Engineer: The target is hydrogenase maturation protease from Cyanobacteriota.

Target sequence: MNSNISPILQTQNKSFIVIGYGNDLRSDDGIGPRVAAEVEAWRMPNVKSLAVHQLTPEIADTIKDVYGVIFVDACQLPDVQEVQVLTIEPEETGKSMTHNVDPRSLLALSQTLYNSHPHAWCINVPAINFEMGETLSPIAETGVSQALEKINFILRQQTDLHEI

Starting minibinder sequence: PSEPEKMILKLINSAGIVLGFFGKYVENVVLDNSLSGEEKKEKYRANKKKYGEVMALTLMKIDEEMKKVAAEN

Predicted structure:
Amino acid sequence: MNSNISPILQTQNKSFIVIGYGNDLRSDDGIGPRVAAEVEAWRMPNVKSLAVHQLTPEIADTIKDVYGVIFVDACQLPDVQEVQVLTIEPEETGKSMTHNVDPRSLLALSQTLYNSHPHAWCINVPAINFEMGETLSPIAETGVSQALEKINFILRQQTDLHEI
Amino acid sequence: PSEPEKMILKLINSAGIVLGFFGKYVENVVLDNSLSGEEKKEKYRANKKKYGEVMALTLMKIDEEMKKVAAEN
Repeated sequence: MNSNISPILQTQNKSFIVIGYGNDLRSDDGIGPRVAAEVEAWRMPNVKSLAVHQLTPEIADTIKDVYGVIFVDACQLPDVQEVQVLTIEPEETGKSMTHNVDPRSLLALSQTLYNSHPHAWCINVPAINFEMGETLSPIAETGVSQALEKINFILRQQTDLHEI
Repeated sequence: PSEPEKMILKLINSAGIVLGFFGKYVENVVLDNSLSGEEKKEKYRANKKKYGEVMALTLMKIDEEMKKVAAEN
């Protein structure tokens, strides 16, 4: 039974939250919540997870004091075949009276309302099936595994521990 | 513009972001054919409270900055 658990991450002085969002009753749109659940199972003291159906503005309060936030979402683009990792910044003020419901808007809320925003990443996971259902496609299952690897890489890269 | 005036403009933008999140939520609830009218009403009410709290904070911060603007002269 044992002992071959994931590498010990030395990020304990930096807190992270992984936010996976999507409708887990719509097949591959459940990728985000699934990744968040898998991260929760890692039981890392400095890493929290949040699985939600959709992003909401009070999340800006939730993320204001963490070092890093990692958003995970399904991506249905014809040309995207592998997991993408993007660093993101708050949405720029004053570009439009209409706003996308997305992570950049949440970062902007956090910055304006609380004078703080974390370092932020978006992980876009390829998805092909959004019909009613709770089963992920084979491509989405592979994407979940790849997203977890990318999250682990981000956590290691942001550690104070220097690797040789 | 002065620093409080710049902050007011950012807070107006924040109000727009909050409205966008609320609008998308209500749209999703209204268009969800798996929900009864009563279920739609309950989801709307529960979420409206959360969005209202963030909007109230935003408006309170605008009031605070406007007091600073008034004090500049």

Analyst: All structures and binding changes here come from a model's prediction of each variant's interface, not from measurement.

Engineer: The first round puts p.Asn47Gln in the binder's second helix. What happens?

Analyst: It is predicted to be advantageous and becomes the reference, the design that subsequent substitutions build on. Asn47 has no stable target contact, whereas Gln47 rests against target Thr56 and hydrogen-bonds to target Glu58. The extra methylene probably brings the amide within reach, outweighing binder Tyr51's lost contact with target Pro57.

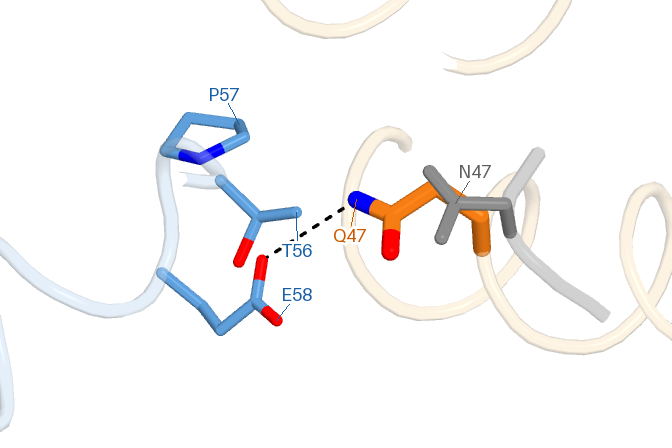
Binder p.Asn47Gln near target Thr56, Pro57 and Glu58, with the old side chain gray, the new one orange and target residues blue. Only one of the repeated predictions is pictured each time, with dashes for its possible hydrogen bonds; only those that persist from model to model count as bonds in the text.

Engineer: What about p.Phe21Gly, in the first helix?

Analyst: That is predicted to be damaging. Phe21 lies against target Leu55, Thr56, Pro57, Val101, Ser105 and Leu106, while glycine only grazes Pro57, His99 and Val101. The binder shifts, and its Lys24 moves from target Val101 to Asn100. Removing the ring likely leaves a largely hydrophobic patch uncovered.

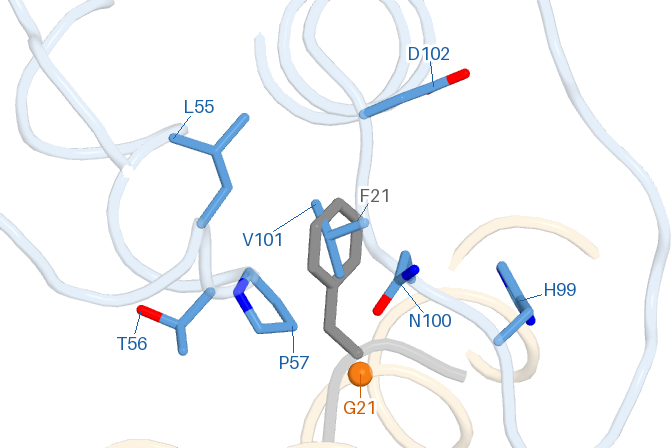
Binder p.Phe21Gly with target Leu55, Thr56, Pro57 and Val101.

Engineer: And p.Val54Ala, in the second helix?

Analyst: It is predicted to be severely damaging. Val54 sits against target Pro57 and Glu58, and with alanine the binder cannot be placed reliably. There are no new contacts to interpret, but valine's two methyl groups may fill space that alanine cannot.

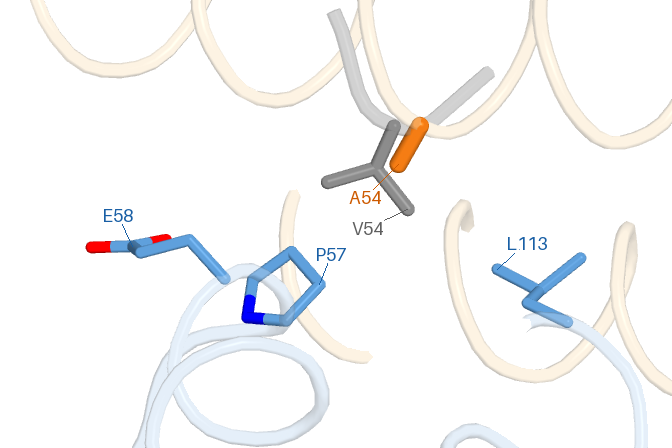
Binder p.Val54Ala beside target Pro57, Glu58 and Leu113.

Engineer: How do p.Ser14Val and p.Tyr25His fare together in the first helix?

Analyst: The pair is predicted to be strongly damaging. In the reference, Ser14 skims target Leu109 and Thr112, and Tyr25 leans on target Gln54. The variant has no dependable bound arrangement. Crowding by valine or loss of the larger ring could be responsible, but this round cannot separate them.

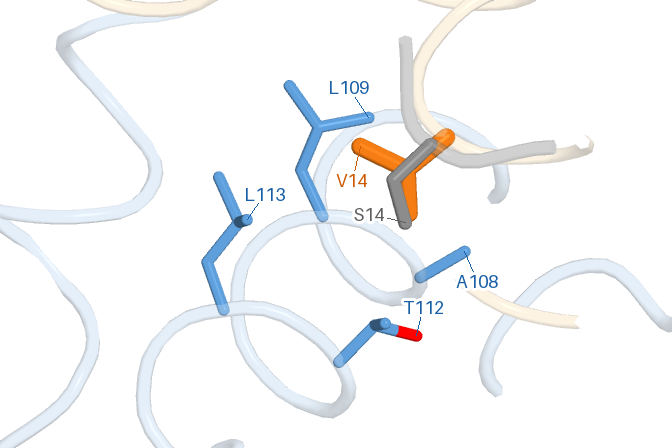
Binder p.Ser14Val facing target Ala108, Leu109, Thr112 and Leu113.

Engineer: What of p.Ile17Tyr with p.Phe21Met, on that same helix?

Analyst: Together they are predicted to be damaging. Ile17 contacts target Ser105 and Leu109; tyrosine keeps Ser105 but trades Leu109 for Glu91 and Ala108. Met21 retains much of phenylalanine's patch, without target Leu55 and Val101. Binder Ser14 gains a hydrogen bond to target Thr112, apparently too little to compensate. This pair alone cannot show which substitution costs more.

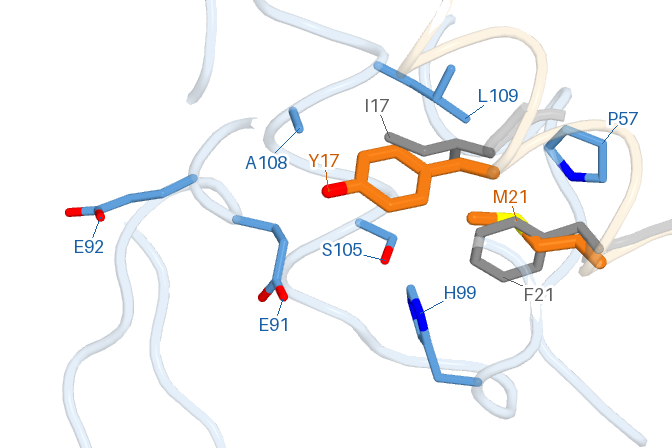
Binder p.Ile17Tyr and p.Phe21Met among target Pro57, Glu91, Ser105, Ala108 and Leu109.

Engineer: Does p.Arg45Lys, in the second helix, change anything?

Analyst: It is predicted to be tolerated, with no clear change, so the reference stays. Both side chains are positively charged, and neither makes lasting contact with the target.

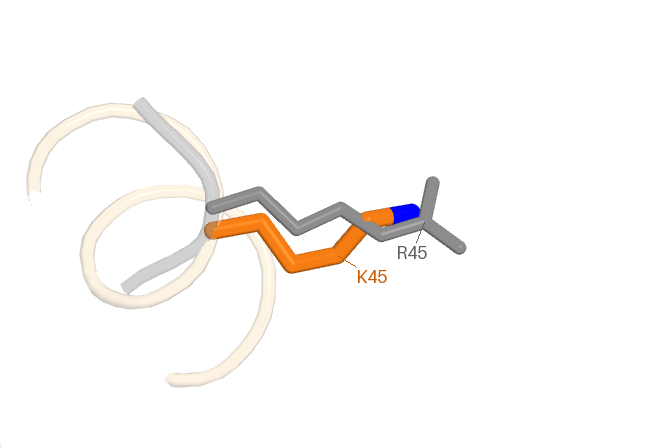
Binder p.Arg45Lys, with no target residue near enough to show.

Engineer: And p.Phe21Met by itself?

Analyst: Alone it is predicted to be advantageous, and it joins Gln47 in the reference. Methionine meets target Thr56, Pro57 and Leu106, a narrower patch than phenylalanine covers, and binder Lys24 loses target Val101. Those contacts do not explain the gain, though a flexible hydrophobic chain may fit better than a rigid ring. The result also points to Tyr17 as the liability in the earlier pair.

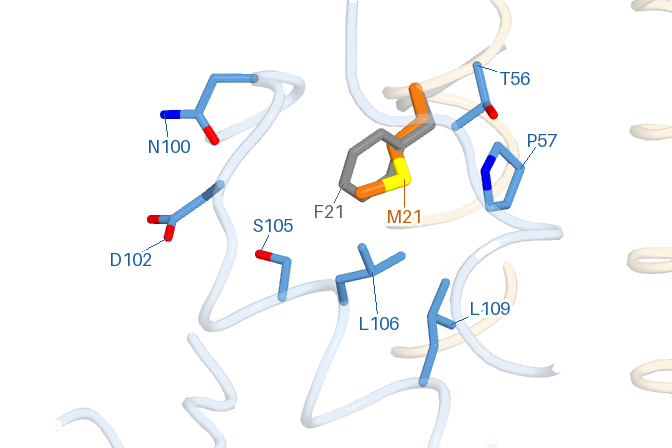
Binder p.Phe21Met near target Thr56, Pro57 and Leu106.

Engineer: What does p.Tyr25Gln do, one helical turn along?

Analyst: It is predicted to be highly damaging. Glutamine still touches target Gln54 and Thr56, as tyrosine does, but binder Gln47 loses both its Thr56 contact and its Glu58 hydrogen bond. Binder Leu57 picks up target Leu113 without rescuing the design. The aromatic ring may help organize the neighboring polar contacts.

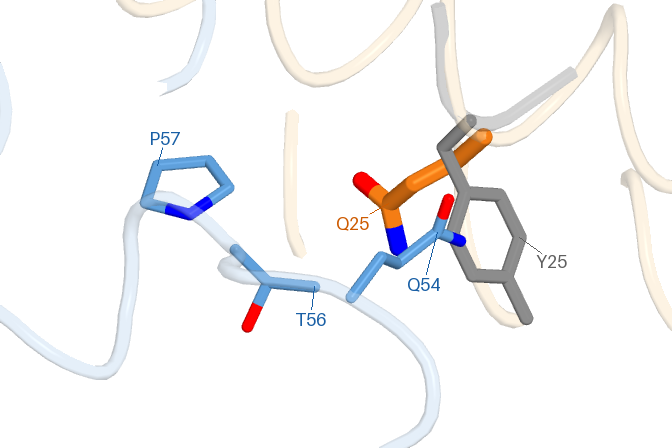
Binder p.Tyr25Gln alongside target Gln54, Thr56 and Pro57.

Engineer: How about p.Ser14Ala in the first helix with p.Tyr51Ser in the second?

Analyst: This combination is predicted to be advantageous, and both enter the reference. Ala14 settles against target Thr112, which serine only brushes. Tyr51 has no consistent contact in the preceding reference, while Ser51 lightly touches target Pro57. Binder Lys50 loses its salt bridge to target Glu58. Alanine's small nonpolar side chain and preference for helices could help, but neither substitution can be credited separately.

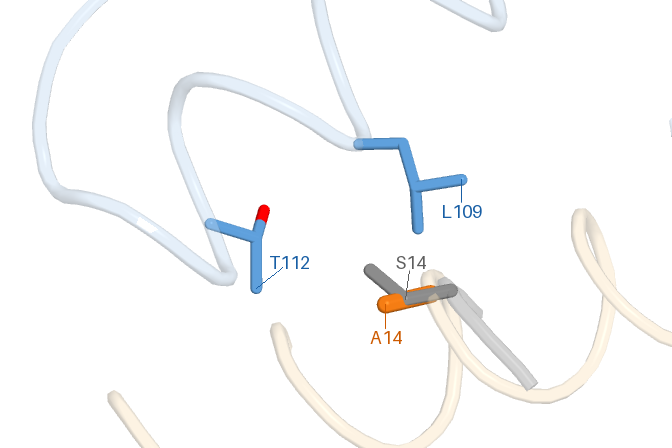
Binder p.Ser14Ala opposite target Leu109 and Thr112.

Engineer: What follows from p.Ile17Met plus p.Val54Asn?

Analyst: They are predicted to be severely damaging. Ile17 normally meets target Ser105 and Leu109, and Val54 meets Pro57 and Glu58, but this variant has no trustworthy placement. Polar asparagine is a plausible cause, given the sensitivity to alanine there, although methionine may contribute.

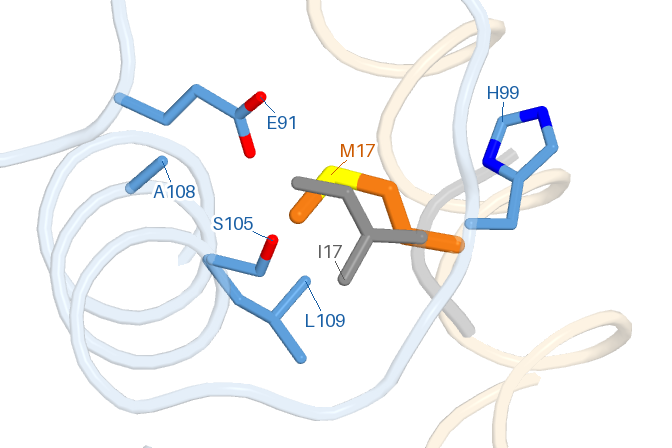
Binder p.Ile17Met with target Ser105, Ala108 and Leu109.

Engineer: And p.Ile17Gln alone?

Analyst: That is predicted to be damaging. Close contact with target Ser105 and Leu109 gives way to glancing contact with those residues and with Glu91, Met97 and Ala108. Binder Met21 gains target Ser105 but loses Leu55, which it reaches in the current reference. As with tyrosine, the likely problem is losing isoleucine's compact hydrophobic fit against Leu109.

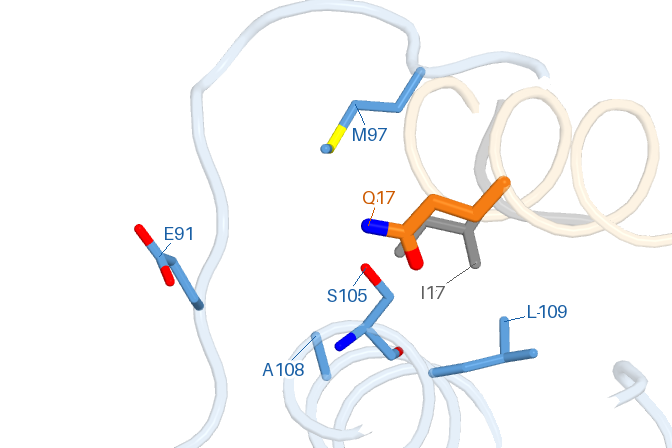
Binder p.Ile17Gln among target Glu91, Met97, Ser105, Ala108 and Leu109.

Engineer: What about p.Gly20Trp in the first helix, together with p.Gln47His?

Analyst: The round is predicted to be damaging. Gly20's backbone hydrogen bond to target Asn100 is replaced by tryptophan lying against target Thr98. His47 keeps target Thr56 but lacks the hydrogen bond to Glu58. Either missing bond could matter.

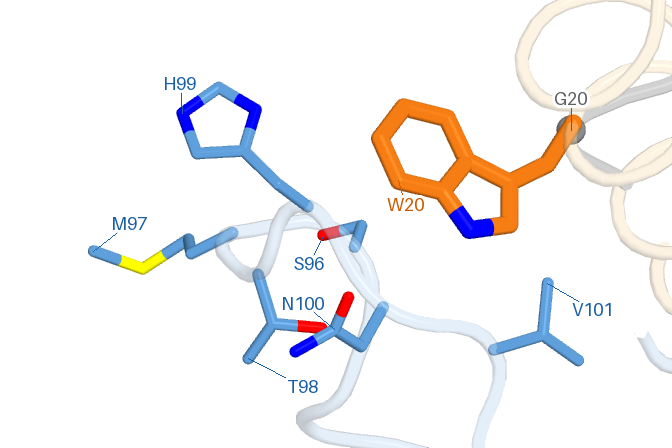
Binder p.Gly20Trp beside target Thr98, His99 and Asn100.

Engineer: How do p.Asn13Ser in the first helix and p.Lys61Gln in the second compare with the reference?

Analyst: They are predicted to be tolerated, about level with it, and are not carried forward. Ser13 gives up asparagine's close contact with target Thr93 and its hydrogen bond to the Gly94 backbone. Gln61, like lysine, touches target Leu113 and hydrogen-bonds to its backbone. Binder Met7 gains target Thr112, perhaps offsetting the losses.

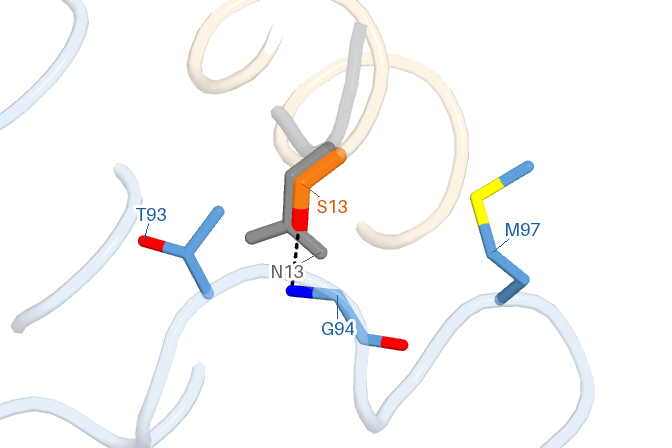
Binder p.Asn13Ser near target Thr93, Gly94 and Met97.

Engineer: And p.Val54Leu?

Analyst: Leucine is predicted to be tolerated without a clear gain, so valine stays. It keeps target Pro57 and exchanges Glu58 for Leu113. Alongside the alanine and asparagine variants, this suggests the site needs a hydrophobic side chain of at least valine's size.

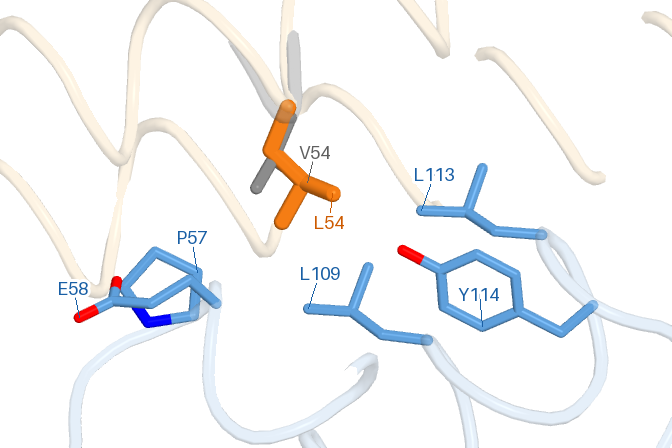
Binder p.Val54Leu with target Pro57, Glu58 and Leu113.

Engineer: What happens with p.Lys41Leu and p.Met60Lys, both in the second helix?

Analyst: The pair is predicted to be neutral, leaving the reference unchanged. Neither position engages the target consistently before or after, which probably explains why moving the charge matters little.

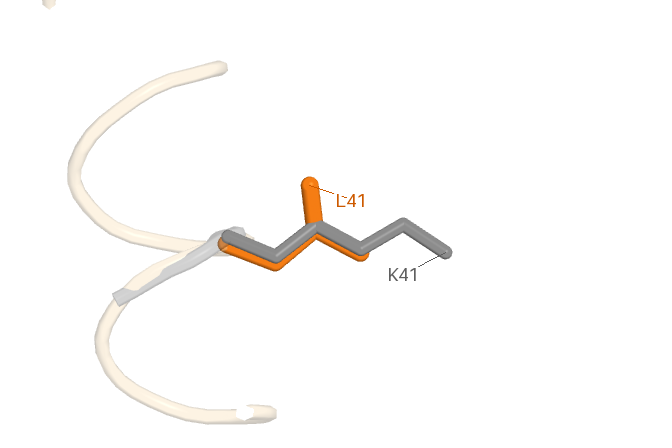
Binder p.Lys41Leu, with no target residue close enough to draw.

Engineer: And p.Val18Phe, in the first helix?

Analyst: It is predicted to be damaging. Valine spans target Pro57 and Leu109, while phenylalanine keeps only Pro57. Binder Ser51 gains contact with Pro57 and a hydrogen bond to target Glu58, and binder Val54 reaches Leu109, yet these do not make up the difference. The ring may be too bulky for the space.

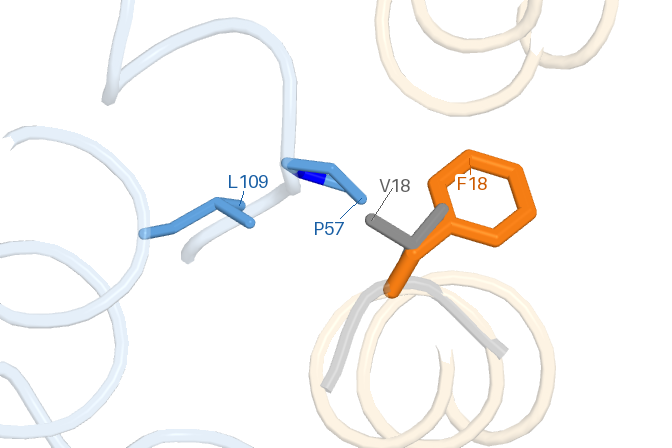
Binder p.Val18Phe next to target Pro57 and Leu109.

Engineer: Which design comes out best overall?

Analyst: The reference carrying p.Ser14Ala, p.Phe21Met, p.Asn47Gln and p.Tyr51Ser. Its predicted binding is far better than the starting design's, and its interface is modelled with confidence.

Final sequence: PSEPEKMILKLINAAGIVLGMFGKYVENVVLDNSLSGEEKKEKYRAQKKKSGEVMALTLMKIDEEMKKVAAEN

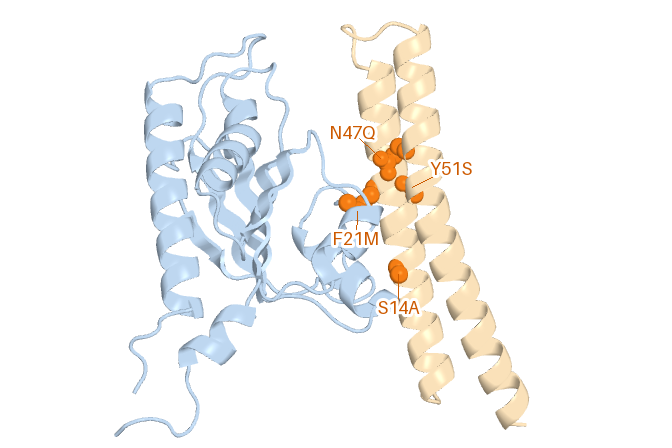
The whole final complex, with the target pale blue, the binder pale orange and side chains that differ from the start as orange spheres.

Engineer: What does this target want from a binder?

Analyst: The predictions favor a closely fitted hydrophobic center over target Pro57, Leu106 and Leu109. On the binder, that means isoleucine at 17, compact valine at 18, methionine over phenylalanine at 21, and valine or leucine at 54.

Around that center, they favor binder Tyr25 against target Gln54 and Thr56, and binder Gln47 hydrogen-bonding to target Glu58. Small residues at binder positions 14 and 51 are supported as a pair. Binder Gly20 bonds to target Asn100, and either lysine or glutamine at binder position 61 can bond to the backbone of target Leu113.

They disfavor stripping the side chain at binder position 21, shrinking 54, putting tyrosine or glutamine at 17, adding a bulky ring at 18, or replacing Tyr25 with glutamine. The substitutions away from the interface make little predicted difference.